An exposed β-strand offers a binder backbone hydrogen bonds, but only if a loop can lie alongside it while fitting its side chains to the mixed greasy and charged surface nearby. That was the problem posed by this site on the chemotaxis protein methyltransferase CheR from Sandaracinus amylolyticus, where helices flank such a strand.

Target sequence: MTIVVIEDHADSLEMICEVLELRGLVAHGFSSGAAAWAAIAQSAPDVVMTDLRMGTMSGIELAKLVRNEPSLDGVALVALSGDVPELQRHQSDGLFDMLLAKPVDLVELPQRLEALRGRRAARVVDR

Starting nanobody: QVQLQESGGGLVQAGGSLTLSCAVSGLTVSTYTMGWFRQAPGKEREFVAAILANSDTTYYTDSVKGRFTISRDNAKNTVFLQMNSLKPEDTAVYYCAAARRFIDTDSGVTLGKAYWGQGTQVTVSS

A model of the two together, with the target as the first chain:
Amino acid sequence: MTIVVIEDHADSLEMICEVLELRGLVAHGFSSGAAAWAAIAQSAPDVVMTDLRMGTMSGIELAKLVRNEPSLDGVALVALSGDVPELQRHQSDGLFDMLLAKPVDLVELPQRLEALRGRRAARVVDR
Amino acid sequence: QVQLQESGGGLVQAGGSLTLSCAVSGLTVSTYTMGWFRQAPGKEREFVAAILANSDTTYYTDSVKGRFTISRDNAKNTVFLQMNSLKPEDTAVYYCAAARRFIDTDSGVTLGKAYWGQGTQVTVSS
Repeated sequence: MTIVVIEDHADSLEMICEVLELRGLVAHGFSSGAAAWAAIAQSAPDVVMTDLRMGTMSGIELAKLVRNEPSLDGVALVALSGDVPELQRHQSDGLFDMLLAKPVDLVELPQRLEALRGRRAARVVDR
Repeated sequence: QVQLQESGGGLVQAGGSLTLSCAVSGLTVSTYTMGWFRQAPGKEREFVAAILANSDTTYYTDSVKGRFTISRDNAKNTVFLQMNSLKPEDTAVYYCAAARRFIDTDSGVTLGKAYWGQGTQVTVSS
């Protein structure tokens, strides 16, 4: 399972990617949405996990790019934010498959992402 | 046991070409991010090129873009670095690396904990 992680704070990005790797997952970390989009568009990951607030391209803009690309319809999207009201504004718009408040529970994160990927793949096939 | 063995280094004149190879055993090159790094005498090891796990997506440091090409042959479990238009500043020991993570930040590309080869010397004379 391949996970793209986007987080503009380098220490947080490295910590998240290390936890995913220790659970046997492939992690591709980016500090910018534009760099992440270039990778995602070339090869679809299983999950994209993005901070909502980033400098040049927001997590919202990135998520819209993914959802506007039919070849990426199977990609699960996860939002990260320290701003709980911002997360709640996206609960029903269909953009994200999971919303995570910061700080992220790193102990349970890998299992939650694996379960989410399974549910997303099943929904796409069922349609 | 994981082993990465580089070959193909040598002495070449500026403007010349070399192909480096990295023969890998103990892991599958298609499921790992494979990278080339280099270290010149008295300098820190620096990122050169990578090809991502489970993907054909490639990355290059700015100074080698358009001159170097990373590729892999999954059947031979081997990674290559084609180096064209070589310059004296390309002189270094070149290392092959394999990792489960790839991190791209403003500070550069890192692979975190990786398996490393022993290195192959590339010397470009002016």

Numbering runs sequentially along each chain, not by an antibody scheme. All structures were predicted by computer, and all outcomes came from evaluating their interfaces rather than from experiment.

In the starting model, the binder's CDR3 residues R100, F102 and D104 paired backbone to backbone with target A27, G29 and S31. Binder R101 and I103 lay against the target helix spanning L13 to E21, while CDR2 met target T2, V26, H28 and F30.

The first variant carried S55N in CDR2, where the serine had only grazed target S43. It outperformed the starting design in silico and became the current lead. The asparagine hydrogen-bonded to the backbone of target A39 and rested against Q42 and S43, while binder N54 gained a backbone hydrogen bond to S43. The longer amide probably bridged a gap that serine could not.

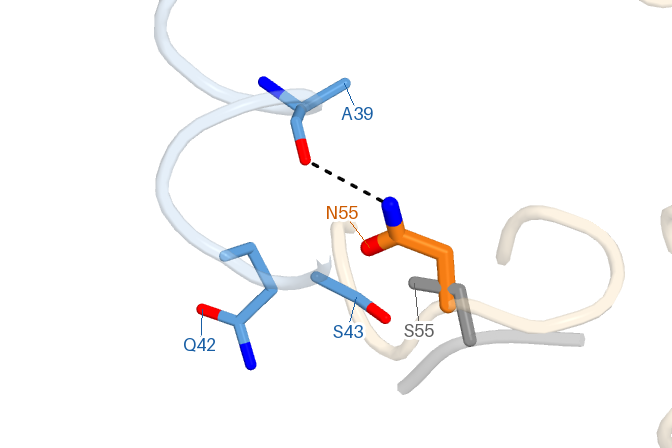
S55N beside target A39, Q42 and S43, with the old side chain in gray, the new one in orange and target residues in blue. Here and below, any dashes link polar atoms that lie close in one sampled model; the discussion ignores those that don't recur across predictions.

F102I+T105K+D106N altered CDR3. F102 had paired with the target strand and leaned on its F30, T105 had touched target S31, and D106 had brushed the same serine. This variant underperformed the current lead by a wide margin in silico. No reliable bound arrangement emerged, so there were no contacts to show which substitution mattered.

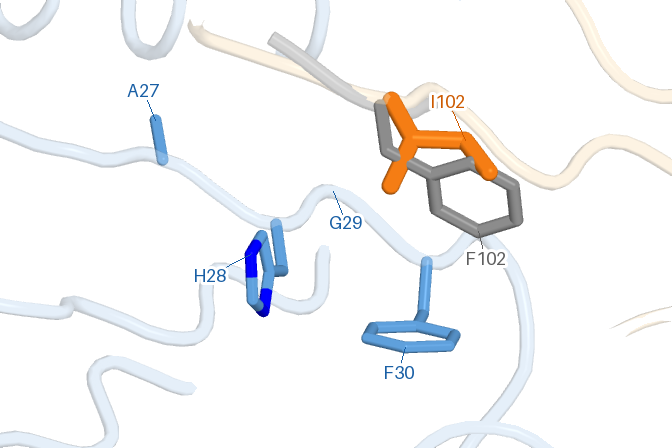
F102I with target A27, H28, G29 and F30.

F102M alone replaced the same ring, which sat against target F30, with a flexible thioether. In silico it underperformed severely, and the binder could not be placed with confidence. The ring may have helped seat CDR3 in this particular sequence background.

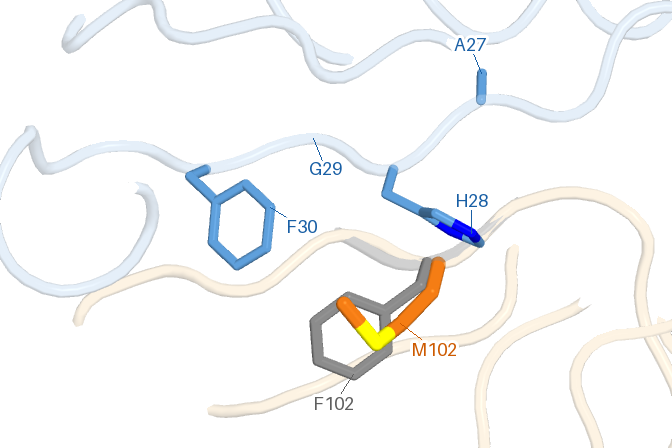
F102M alongside target A27 through F30.

L52I+F102M combined that methionine with a change to the CDR2 leucine resting on target H28. The pair heavily underperformed the current lead in silico, again without a trustworthy complex. Since F102M had done the same by itself, little could be learned about L52I.

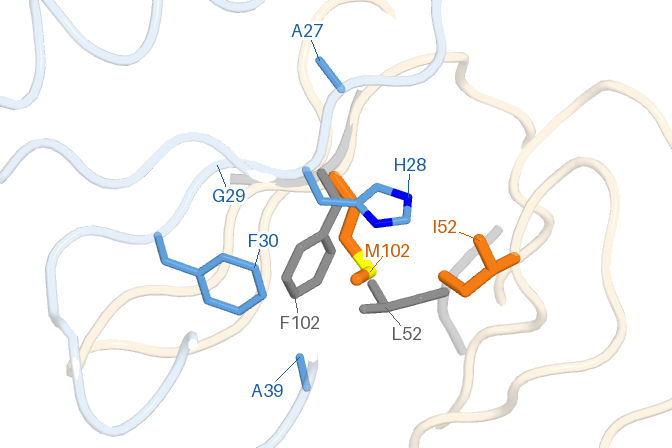
L52I+F102M near target H28, F30 and A39.

In I103S+T105W, the isoleucine had nestled against target L13, E14 and C17, and the threonine against S31. The variant underperformed badly in silico, leaving its binding geometry unresolved. Serine may have removed useful nonpolar cover from the helix, or tryptophan may have been too bulky, but the two effects were not separated.

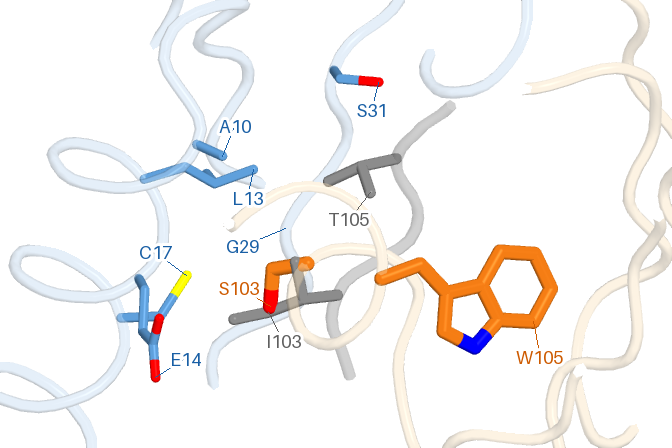
I103S+T105W among target L13, E14, C17 and S31.

T57H+I103M+T110S spanned both loops. T57 in CDR2 had touched target A39, I103 had contacted target L13, E14 and C17, and T110 had no persistent partner. Together the substitutions outperformed the current lead in silico, and all were kept.

H57 lay against target A38 and A39 and hydrogen-bonded with Q42. M103 retained target L13 and E14 but not C17, and S110 stayed unengaged. Binder R101 gained a salt bridge to target E14, while binder N55 lost contact with Q42. The histidine's wider reach was a plausible contributor, though it was never tested alone.

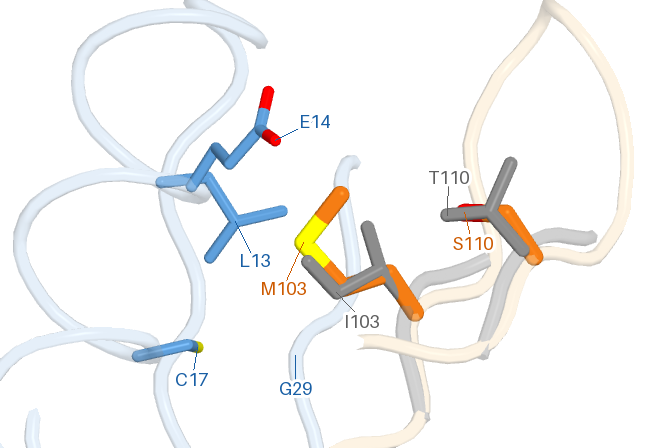
I103M and T110S, shown with target L13, E14, C17 and G29.

N55S+M103I restored two starting residues, replacing the asparagine bonded to target A39 and the methionine against target L13 and E14. The result underperformed in silico. S55 once more only skimmed target S43. I103 regained target C17 as binder R101 lost it, and binder R100 shifted from target V26 to E21. Losing the asparagine's hydrogen bond was the likeliest cost, given what S55N had done alone.

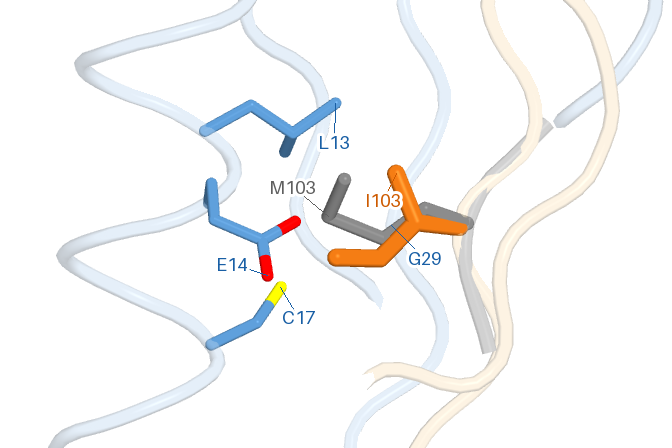
M103I facing target L13, E14, C17 and G29.

D104K+K113Y+A114D rearranged the charges of CDR3. D104 had paired with the backbone of target G29 and S31 and touched F30, K113 had lightly met target E21, and A114 had no lasting contact. In silico, this variant underperformed by a long way and yielded no dependable complex. Reversing a charge in the strand-pairing segment could have unsettled the loop, although the other substitutions could also have been responsible.

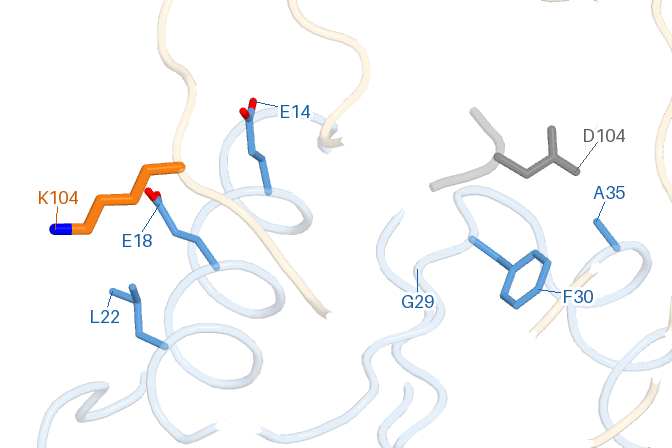
D104K, with the variant overlaid on the earlier design's pose, near target G29, F30 and A35.

Y59L+F102M replaced two aromatic residues. By this point Y59 in CDR2 only brushed target F30, A35 and A39, while F102 still paired with the strand and leaned on F30. The combination outperformed the current lead in silico and took its place.

L59 made no stable contact. M102 preserved the backbone bonds to target A27 and G29, with its side chain now against H28. Binder N55 recovered its contact with target Q42, while the hydrogen bond from H57 to Q42 and the salt bridge from R101 to target E14 disappeared. These contacts did not readily explain the gain. Because F102M had been so costly earlier, its effect apparently depended on Y59L, on the substitutions adopted in between, or on both.

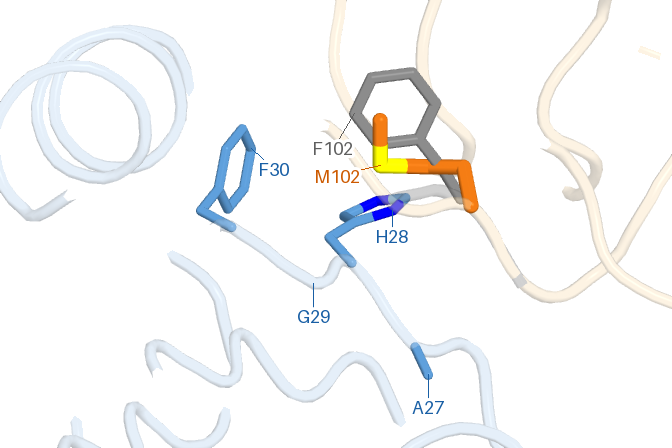
F102M against target A27, H28, G29 and F30.

D104N removed the charge from the residue that paired with target G29 and S31 and touched F30. It roughly matched the current lead in silico and was not adopted. Asparagine kept those contacts, and binder M102 added one with target F30. This position seemed to work through its backbone, with little need for a negative charge.

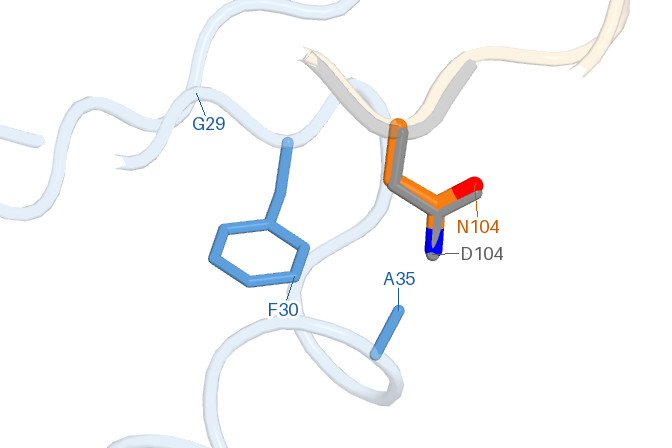
D104N next to target G29, F30 and A35.

N55Y+H57V changed the CDR2 residues that together covered target A38, A39, Q42 and S43. It underperformed sharply in silico. Y55 reached target T2, S43, A44 and P45, bonding to the backbone of A44 instead of A39. V57 touched target A39, Q42 and S43, and binder N54 lost its backbone bond to S43. The tyrosine's broader footprint apparently did not compensate for the disturbed hydrogen bonds or the missing histidine.

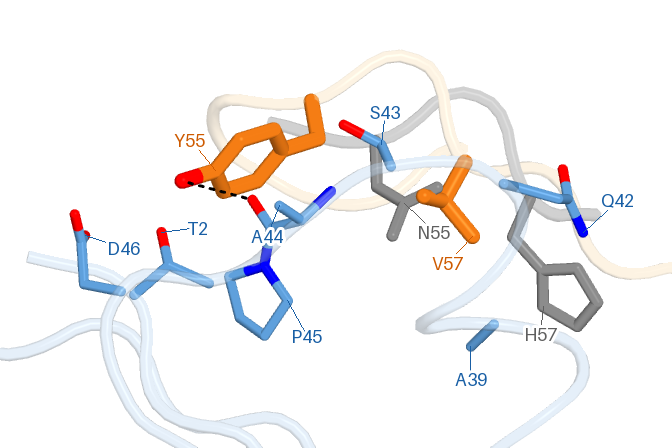
N55Y+H57V amid target T2, A39, Q42, S43, A44 and P45.

H57R exchanged the ring lying on target A38, A39 and Q42 for a long, charged side chain. That was enough to make the design underperform greatly in silico. Arginine retained only A38, and binder N55 lost Q42 as well, suggesting that the compact ring fitted this helix surface better.

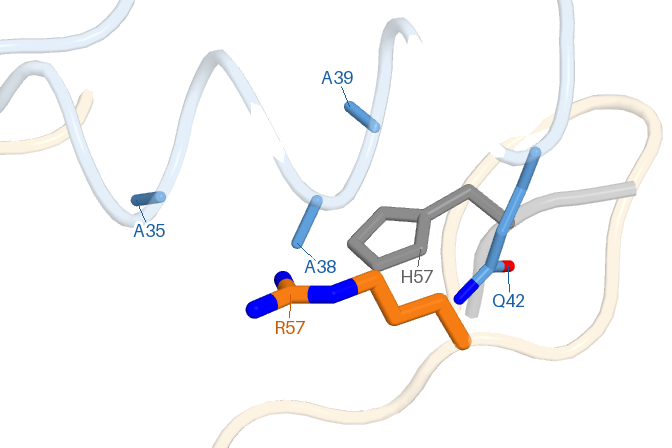
H57R by target A35, A38, A39 and Q42.

L52F enlarged the CDR2 side chain resting on target H28. In silico, the variant underperformed the current lead by a large margin. Phenylalanine kept H28 and added target F30 and A39, and hydrogen bonds appeared from binder T33 to H28 and from binder D56 and H57 to Q42. However, binder A53, N54 and N55 lost their bonds to target H28, S43 and A39, respectively. The extra bulk probably pushed the loop out of a better arrangement.

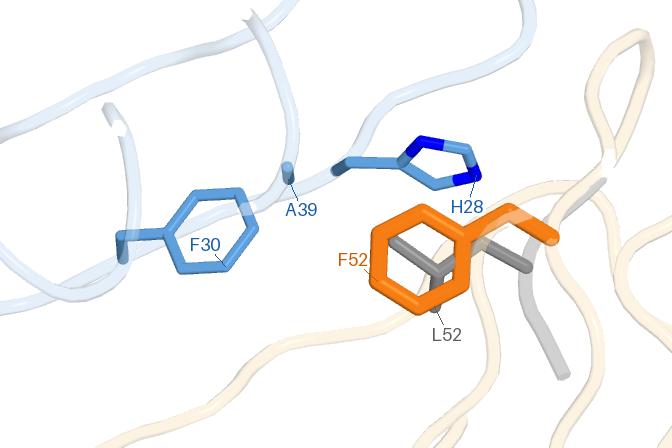
L52F with target H28, F30 and A39.

N55Q added a methylene to the side chain that bonded to target A39 and touched Q42 and S43. It underperformed in silico. Glutamine bonded instead to target H28 and the S43 backbone, while binder A53 and N54 lost their bonds to those residues. The longer amide seemed to compete with its neighbors, a cost that added contacts from binder H57, R101 and M102 did not offset.

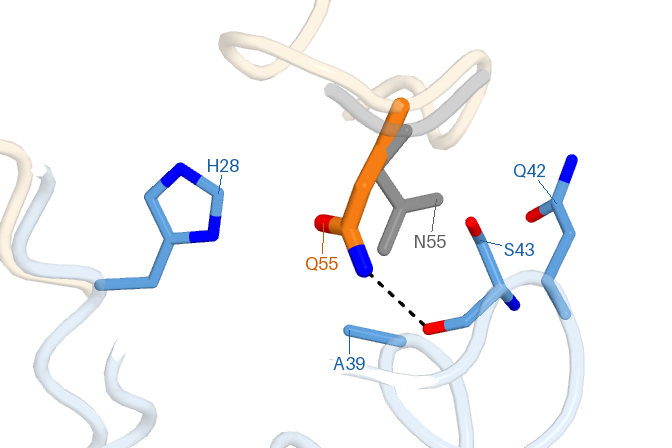
N55Q among target H28, A39, Q42 and S43.

In D56E+R101H+G112S, the arginine had stretched along target C17, E18 and E21, forming a salt bridge with E21. D56 and G112 had only glancing contacts with target Q42 and E21, respectively. The variant strongly underperformed in silico. H101 hydrogen-bonded to target E21 and touched A27, while E56 and S112 remained peripheral. Binder N55 and R100 also lost their contacts with target Q42 and V26. Giving up arginine's reach and charge beside an acidic helix was a likely cause, though it was not isolated.

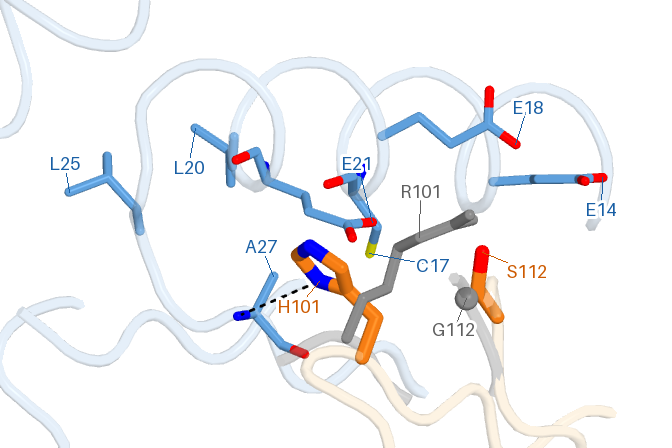
R101H and G112S, shown with target C17, E18, E21 and A27.

The best design overall carried S55N+T57H+Y59L+F102M+I103M+T110S. It far outperformed the starting nanobody in silico, and its interface was predicted with confidence.

Final sequence: QVQLQESGGGLVQAGGSLTLSCAVSGLTVSTYTMGWFRQAPGKEREFVAAILANNDHTLYTDSVKGRFTISRDNAKNTVFLQMNSLKPEDTAVYYCAAARRMMDTDSGVSLGKAYWGQGTQVTVSS

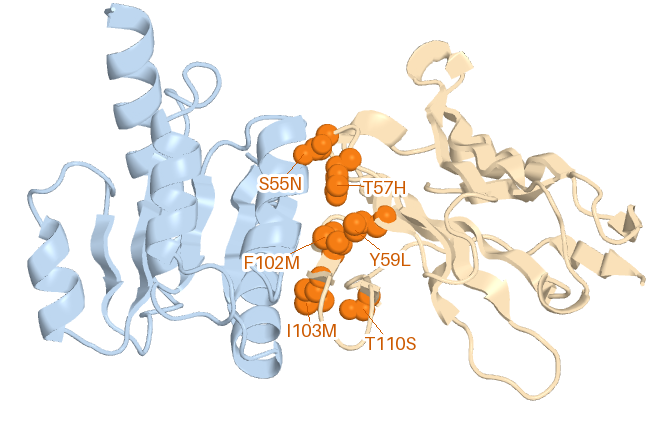
The whole final complex, with the target in pale blue, the binder in pale orange and side chains that differ from the start as orange spheres.

The predictions favored a binder whose CDR3 backbone paired with the target strand through positions 100, 102 and 104. Beside that pairing, they favored a long, positive arginine at 101 for target E21 and a nonpolar isoleucine or methionine at 103 for target L13 and E14. Position 104 accepted aspartate or asparagine. Position 102 suited a sizable hydrophobic residue, with methionine replacing phenylalanine successfully only in the company of other substitutions.

In CDR2, the models preferred close fit to size: leucine at 52 against target H28, asparagine at 55 to reach the backbone of target A39, and histidine at 57 across target A38, A39 and Q42. They argued against phenylalanine at 52, shorter or longer residues at 55 and arginine at 57. Histidine at 101, isoleucine at 102, serine at 103 and lysine at 104 also looked risky, although each was seen only in combination. Added contacts did not improve predicted binding when they came at the expense of CDR2's existing backbone hydrogen bonds.